The target was a SnoaL-like domain-containing protein.

Target sequence: MNTHITSARDVPTRLFAAFDAGDIAAVDTLVSPDLVDHNLPPGAPSAIEGMKGMIAAMRDGFTNPHHEIVYQAETDDGWVVSQWVVTATHTGPWFGLPATGRDVTCSGIDLARVVDGRIVEVRHVEELLQLQMQMQLTG

Starting minibinder sequence: MKIVEVIEFPDKGIIVIIAQDEENPNQFKVLIIDKKDPKKDRTFYLQGDYDFIKEAIKKIVEEELKK

Predicted complex (target, then binder):
């Protein structure tokens, strides 16, 4: 029950696992309520609520999501760079796109600052256009 | 693209992320991250051998972000 974070990289790694599991409650353990997301779309109510919403959207839109971390490095002062590839099956709605049944993949890079076992600040990029093209591609 | 190196410039508050194109090994995407001011973050696309690319990055960090 008691989980101890022993290095800064453990926090983003567990957050990716929470995305895979659809585990919104894990965000409250791994992320500061005052999270600053420097790549937050306009109109999101807060960075932490936006992150929880994304986990819920992924849970509703995809089956068997899995993040593979393909590169990770951390600084002495708690910054963690993570490059990841997610695979999943598109079985539900996704931002106006109906389910296609296709297996999809998306990649990205996260930069997270970890303080006292929680992410307090992030920057991130995802190859979302390439993901969208996979869901809209027709034969 | 796959990340091949992360370089820190701690005195300047800078993290550099270097990603190499998997099919074209002389092509790189370089992210220069300013820890204190995200508005100063920059992305460069550079071509050349890796040692040359790293020297170019050091000069960019020195000129754009103050010594």
């Amino acid at each position: 029950m008691n989980t101890h974070i022993t290095s800064a990289r453990d926090v983003p790694t567990r957050l990716f696992a929470a995305f895979d599991a659809g585990d919104i409650a894990a965000v409250d353990t791994l992320v500061s309520p005052d999270l600053v997301d420097h790549n937050l779309p306009p109109g999101a109510p807060s960075a932490i609520e936006g992150m929880k919403g994304m986990i819920a959207a992924m849970r509703d839109g995809f089956t068997n999501p899995h993040h593979e971390i393909v590169y990770q490095a951390e600084t002495d002062d708690g910054w963690v760079v993570s490059q990841w590839v997610v695979t999943a099956t598109h079985t539900g709605p996704w931002f106006g796109l109906p389910a296609t049944g296709r297996d999809v993949t998306c990649s990205g890079i996260d930069l997270a600052r970890v303080v006292d076992g929680r992410i307090v600040e992030v920057r991130h990029v995802e190859e979302l256009l390439q993901l969208q093209m996979q869901m809209q591609l027709t034969g | 693209m796959k990340i091949v190196e992360v370089i820190e410039f701690p005195d300047k508050g800078i993290i550099v992320i270097i990603a190499q194109d998997e099919e074209n090994p002389n092509q790189f995407k370089v992210l220069i991250i300013d820890k204190k001011d995200p508005k100063k973050d920059r992305t460069f696309y550079l071509q050349g051998d890796y040692d040359f690319i790293k020297e170019a990055i050091k000069k960019i960090v020195e000129e754009e972000l103050k010594k």

All structures and binding effects described here were computed, and none was measured.

## Candidate 1

K2R changed the binder's Lys2, on strand 1, which only grazed target Gln83. Predicted affinity rose, and this candidate became the current lead. Arg2 rested against target Val70, and binder Val6 gained a backbone hydrogen bond to target Tyr71, suggesting a better-seated first strand.

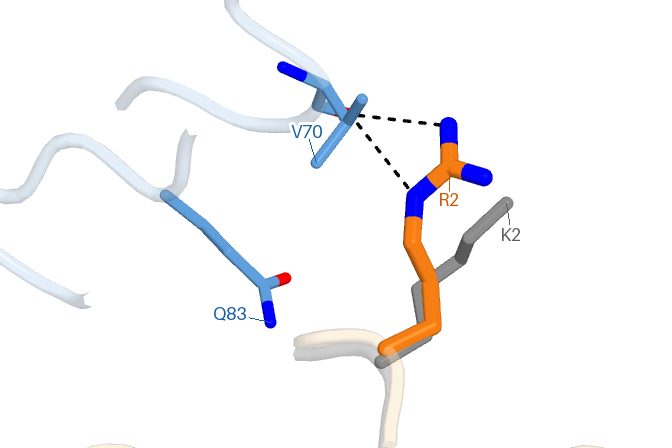
K2R near target Val70 and Gln83, with the old side chain gray, the new one orange and target residues blue. Only one of the repeated predictions is pictured each time, with dashes for its possible hydrogen bonds; the description keeps to bonds found in a majority of the models.

## Candidate 2

E5L on strand 1 accompanied the loop mutations K35L, K36R and D41E. Binder Lys35 had formed a salt bridge with target Asp77, lain against Trp79 and made a backbone hydrogen bond to Arg123. Binder Asp41 had paired with that same arginine, Glu5 had brushed target Tyr71, and Lys36 had no regular partner.

Predicted affinity fell sharply, and the mutations were dropped. No reliable binding pose emerged. Removing two salt-bridging residues was a plausible cause, although glutamate retained the charge at position 41.

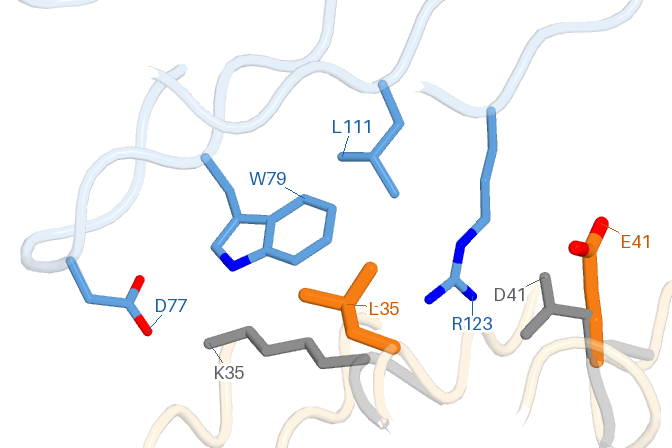
K35L and D41E overlaid on the earlier design's pose, with target Asp77, Trp79, Leu111 and Arg123.

## Candidate 3

This candidate combined A19L on strand 2, I33V on strand 3 and A56E in the helix. Of the old residues, only Ile33 had steadily touched the target, at Leu111 and Arg123.

Predicted affinity rose, and all three entered the current lead. Leu19 reached target Ile109, Val33 met target Val125, and Glu56 stayed off the interface. Binder Glu8 gained a hydrogen bond to the backbone of target Asp76, despite their like charges. Better hydrophobic coverage may have helped, but no mutation was isolated.

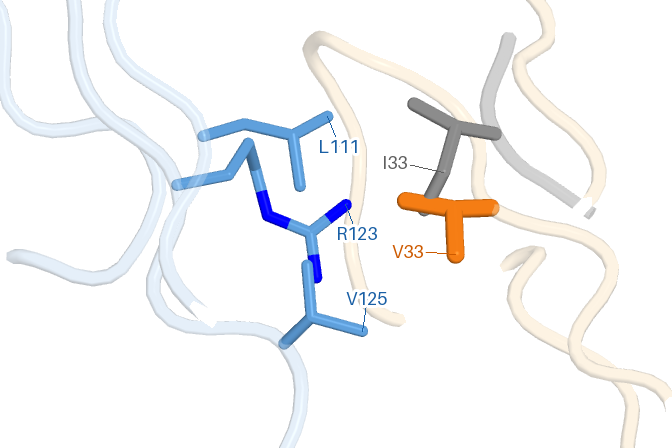
I33V beside target Leu111, Arg123 and Val125.

## Candidate 4

L31F put an aromatic ring on strand 3, where Leu31 had skimmed target Ile109, Val125 and Glu126. Predicted affinity held about level, so the current lead stayed. Phe31 merely brushed target Ile109, and its extra bulk apparently found no useful surface.

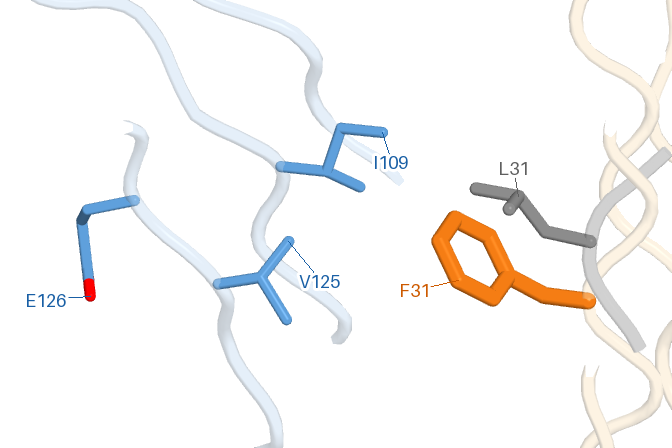
L31F near target Ile109, Val125 and Glu126.

## Candidate 5

E8Q, L31T and K35V came together. Binder Glu8, on strand 1, had touched target Thr75 and bonded to the Asp76 backbone, close to the negative charges of Asp76 and Asp77. Binder Leu31 had made only light contacts, while Lys35 had engaged target Asp77 and Trp79.

A large fall in predicted affinity ruled out the set. Gln8 added hydrogen bonds to target Thr75 and Asp77, but Thr31 had no lasting contact, and Val35 kept only target Trp79. The lost salt bridge may have outweighed the new bonds.

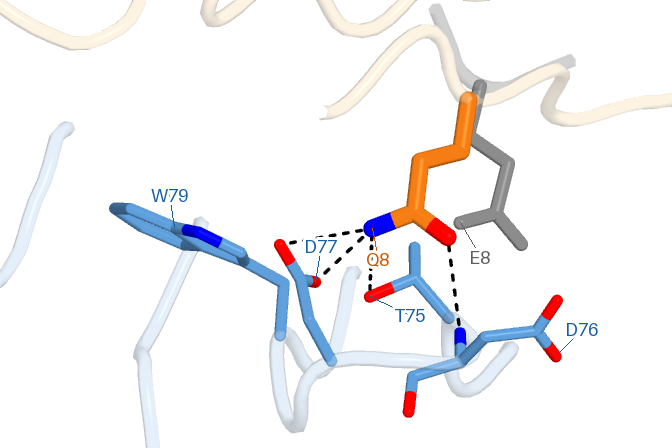
E8Q with target Thr75, Asp76, Asp77 and Trp79.

## Candidate 6

K35M alone replaced the loop lysine that paired with target Asp77 and leaned on Trp79. Predicted affinity fell steeply, and lysine stayed. Met35 still touched the tryptophan but could form no salt bridge. Because methionine resembles lysine in length and flexibility, the result pointed to the missing positive charge.

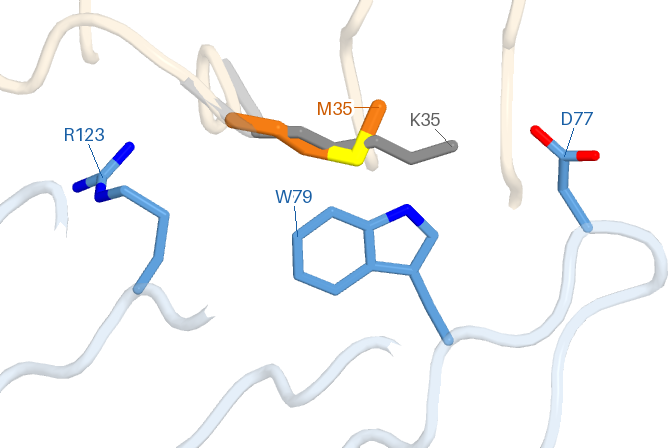
K35M beside target Asp77, Trp79 and Arg123.

## Candidate 7

I7L, I17L and L31I altered strands 1, 2 and 3, and D49S altered a loop. Ile17 had contacted target Ile109, and Leu31 had grazed target Ile109, Val125 and Glu126. The other two had no steady partners.

Predicted affinity rose, making this the current lead. Leu17 kept target Ile109, Ile31 settled against target Val125, and binder Pro38 gained target Asn39. Leu7 and Ser49 remained off the interface. Isoleucine's branching near the backbone may have suited position 31, though the credit could not be divided.

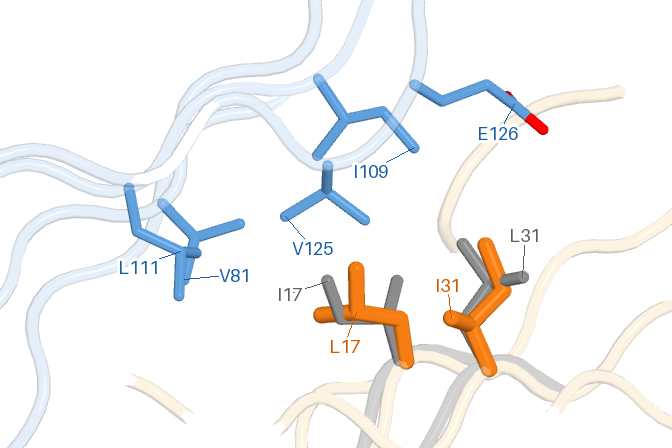
I17L and L31I among target Val81, Ile109, Leu111, Val125 and Glu126.

## Candidate 8

N26L replaced a binder loop residue with no lasting target contact. Predicted affinity was essentially unchanged, and the mutation was not kept. Leu26 also found no partner, so the added hydrophobic surface presumably had nothing to bury against.

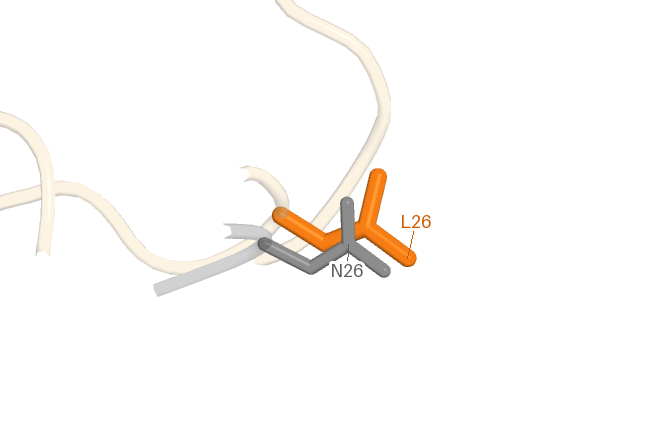
N26L, with no target residue near enough to draw.

## Candidate 9

I3K and E5H on strand 1 joined the loop mutations K35Y and P38S. Ile3 had nestled against target Tyr71, Gln83 and Ile109, with a backbone hydrogen bond to Gln83. Glu5 had brushed target Tyr71, Lys35 had held target Asp77 and Trp79, and Pro38 had touched target His38, Asn39 and Arg123.

Predicted affinity fell far below the current lead's, and the binder could not be placed with confidence. Putting a charge at a largely hydrophobic site while removing the Lys35 charge could explain the fall.

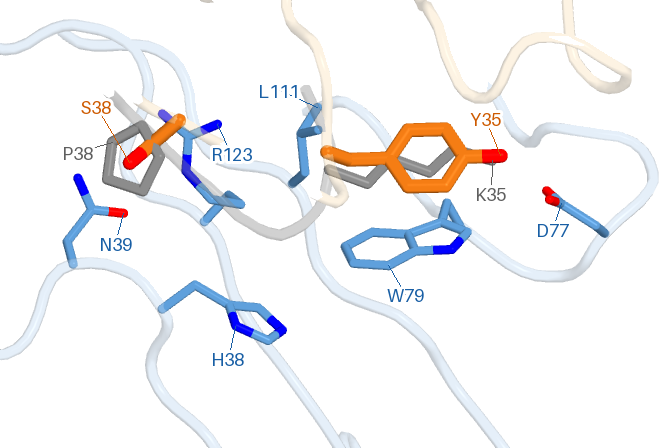
K35Y and P38S overlaid on the earlier design's pose, with target His38, Asn39, Asp77, Trp79 and Arg123.

## Candidate 10

K36T shortened a binder loop residue that lay against target His38 and made a backbone hydrogen bond to it. Predicted affinity hardly moved, leaving the current lead in place. Thr36 preserved both interactions, suggesting that this position, unlike its neighbor Lys35, did not need a charge.

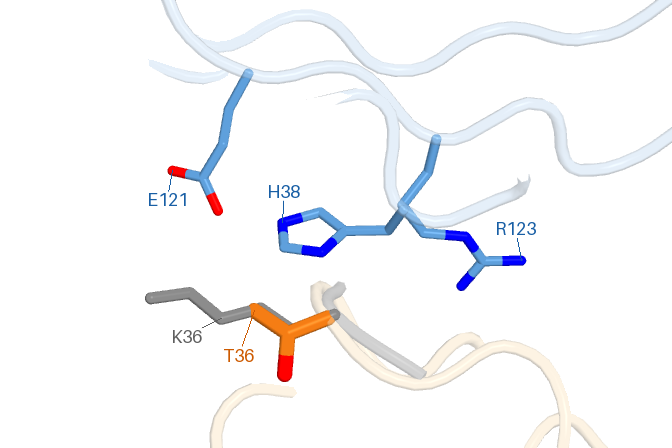
K36T near target His38, Glu121 and Arg123.

## Candidate 11

The mutations were R2Y, I3L, L19F and K36R. On strand 1, Arg2 had touched target Val70, and Ile3 had fitted against target Tyr71, Gln83 and Ile109. Leu19 had skimmed target Gln83, Ile109 and Glu126, while Lys36 had held target His38.

Predicted affinity fell heavily, and none was retained. With no dependable pose, contacts could not explain the loss. Crowding from the reshaped side chains at positions 3 and 19 was one possibility.

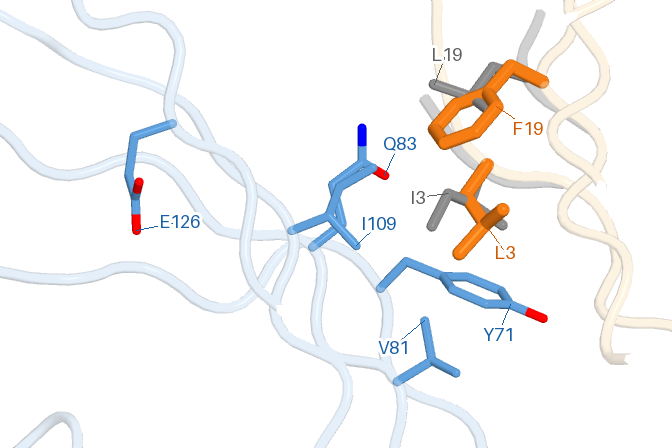
I3L and L19F with target Tyr71, Val81, Gln83, Ile109 and Glu126.

## Candidate 12

R2L removed the charge from the strand 1 residue resting on target Val70. Predicted affinity stayed about the same, and Arg2 remained. Leu2 made the same contact, which suggested that nonpolar packing mattered more here than charge.

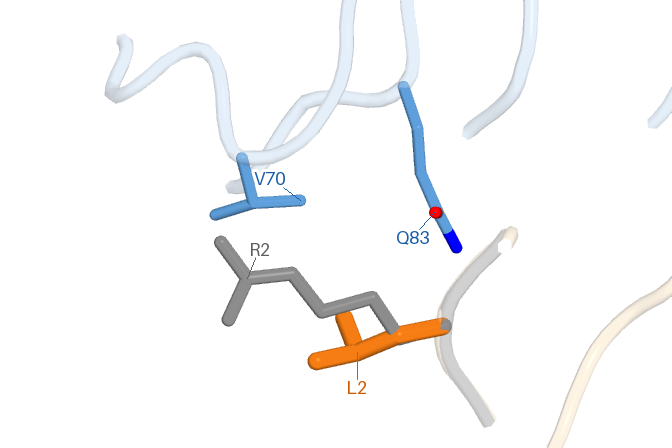
R2L beside target Val70 and Gln83.

## Candidate 13

R2K, E8Q and K36A changed binder residues that had contacted, respectively, target Val70, Thr75 and the Asp76 backbone, and His38. Predicted affinity fell, and the current lead stood.

Lys2 bonded to the backbone of target Val70, Gln8 kept its predecessor's hydrogen bond, and Ala36 retained only the backbone bond. Binder Lys29 lost its salt bridge to target Glu126, while Ile31 and Val33 left target Val125. This loosening of strand 3 probably contributed, as may the reversal of R2K.

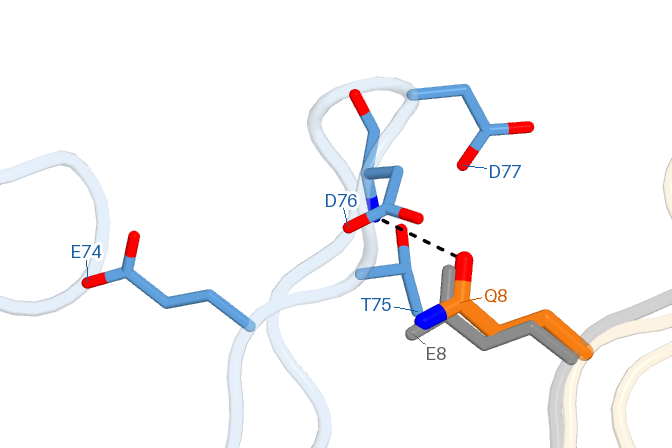
E8Q alongside target Glu74, Thr75, Asp76 and Asp77.

## Candidate 14

I53V, I60L and E64V all lay in the binder's helix, at positions without regular target contact. No real change in predicted affinity followed, and they were set aside. The new residues also stayed off the target, consistent with the strands and loops supplying the interface.

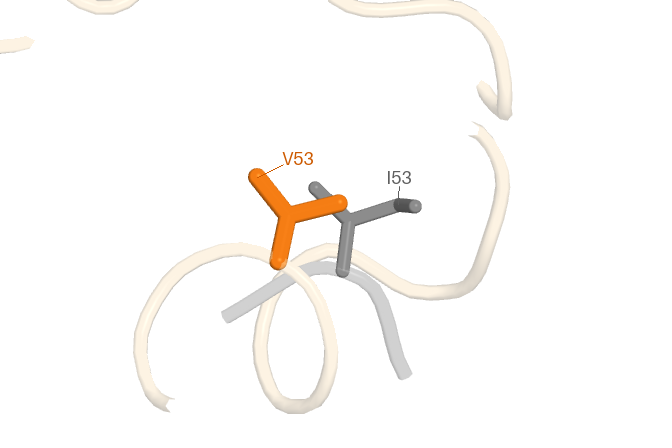
I53V, with no target residue within drawing distance.

## Candidate 15

K35M was applied again, now to the current lead from candidate 7, where Lys35 still engaged target Asp77 and Trp79. Predicted affinity fell, though less steeply than in candidate 6, and lysine was retained. Met35 touched target Trp79 and Leu111, and binder Ile15 also reached that tryptophan. The extra packing may have partly offset the missing salt bridge.

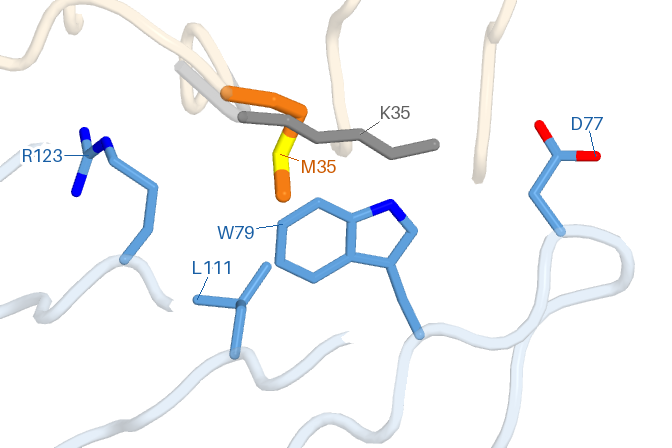
K35M among target Asp77, Trp79, Leu111 and Arg123.

## Candidate 16

R2A and E8D shortened strand 1 residues that had touched target Val70 and the Thr75–Asp76 stretch. They came with D34E on strand 3 and K36N in the loop, where the old residues had made backbone hydrogen bonds to target Arg123 and His38, respectively.

The fall in predicted affinity was large, and the set was discarded. Both backbone bonds survived, but Ala2 lost target Val70 and Asp8 lost the bond to target Asp76. Strand 3 also released target Val125 and Glu126. These losses probably added up.

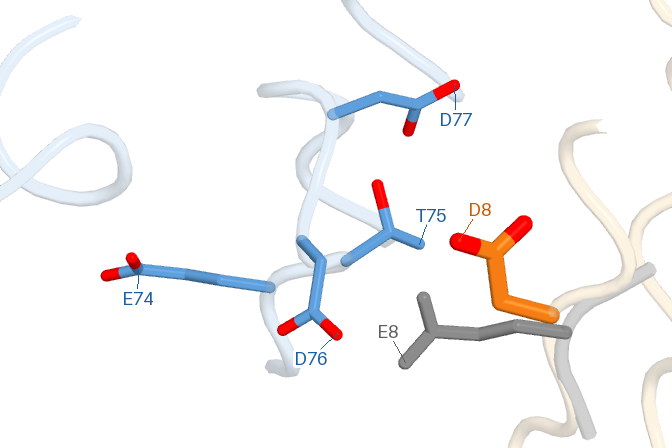
E8D near target Glu74, Thr75, Asp76 and Asp77.

## Candidate 17

V4F, L17I and K29N changed strands 1, 2 and 3. Val4 had grazed target Tyr71, Leu17 had touched target Ile109, and Lys29 had formed a salt bridge with target Glu126.

Predicted affinity fell sharply, so the current lead was kept. Phe4 remained a glancing contact and Ile17 added target Val81 and Leu111, but Asn29 had no partner, and Ile31 and Val33 came away from target Val125. Losing the salt bridge and nearby packing seemed the likeliest cause, although K29N was never tried alone.

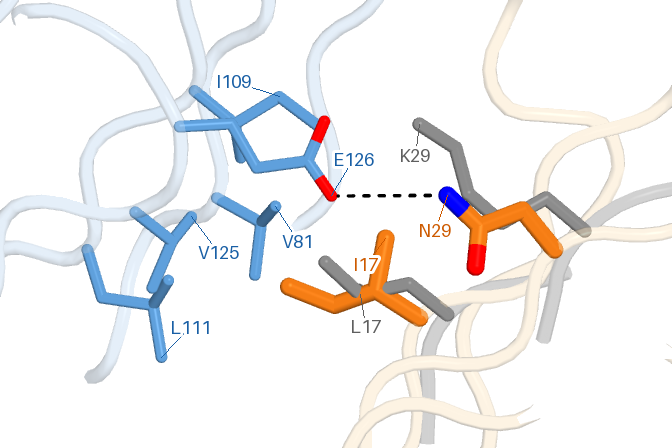
L17I and K29N with target Val81, Ile109, Leu111, Val125 and Glu126.

## Candidate 18

G13D on strand 2 and Y45F on strand 4 accompanied the loop mutation P38A. Only Pro38 had steadily contacted the target, at His38, Asn39 and Arg123. Predicted affinity remained comparable, and the mutations were not adopted. Ala38 touched the same residues only lightly, hinting that close packing there was dispensable, though a new contact between binder Leu17 and target Val81 may have compensated.

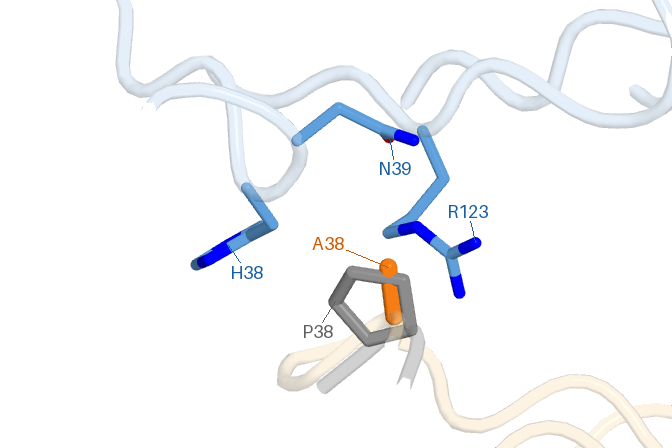
P38A beside target His38, Asn39 and Arg123.

## Final design and target preferences

Candidate 7 was the best overall, carrying K2R, I7L, I17L, A19L, L31I, I33V, D49S and A56E. Its predicted affinity was far above that of the starting design, and its interface was modelled with confidence.

Final sequence: MRIVEVLEFPDKGIIVLILQDEENPNQFKVIIVDKKDPKKDRTFYLQGSYDFIKEEIKKIVEEELKK

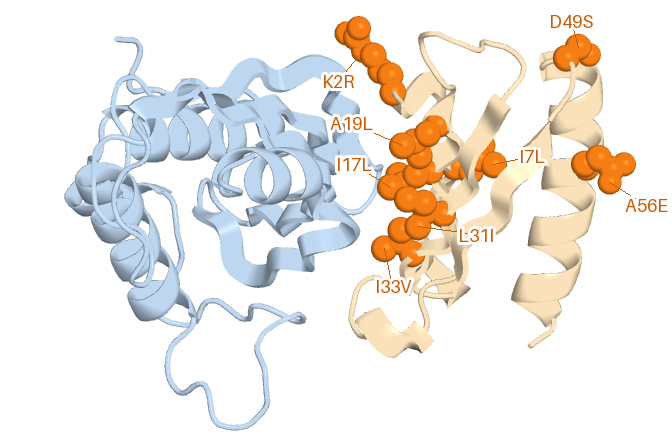
The final complex, with the target pale blue, the binder pale orange and side chains that differ from the start as orange spheres.

The predictions favored aliphatic side chains across the target's strands, supported by salt bridges. The clearest preference was for a positive charge at binder position 35, where lysine paired with target Asp77 and lay against Trp79. Binder Lys29 opposite target Glu126 and Asp41 opposite target Arg123 also appeared useful, though that evidence came from combined mutations.

The favored hydrophobic contacts placed Ile3 against target Tyr71, Gln83 and Ile109, Leu17 against target Ile109, and Ile31 and Val33 against target Val125. Binder Val6 and Ile15 added packing but were never varied. Position 2 suited arginine or leucine on target Val70, and position 8 reached the backbone of target Asp76 as glutamate or glutamine but not aspartate. Position 36 tolerated threonine against target His38.

The predictions argued against neutralizing Lys35 and against combinations that pulled strand 3 from target Val125 and Glu126. Both sets that replaced Ile3 also fared poorly. An aromatic ring at position 31 brought no predicted gain, nor did mutations confined to positions away from the interface.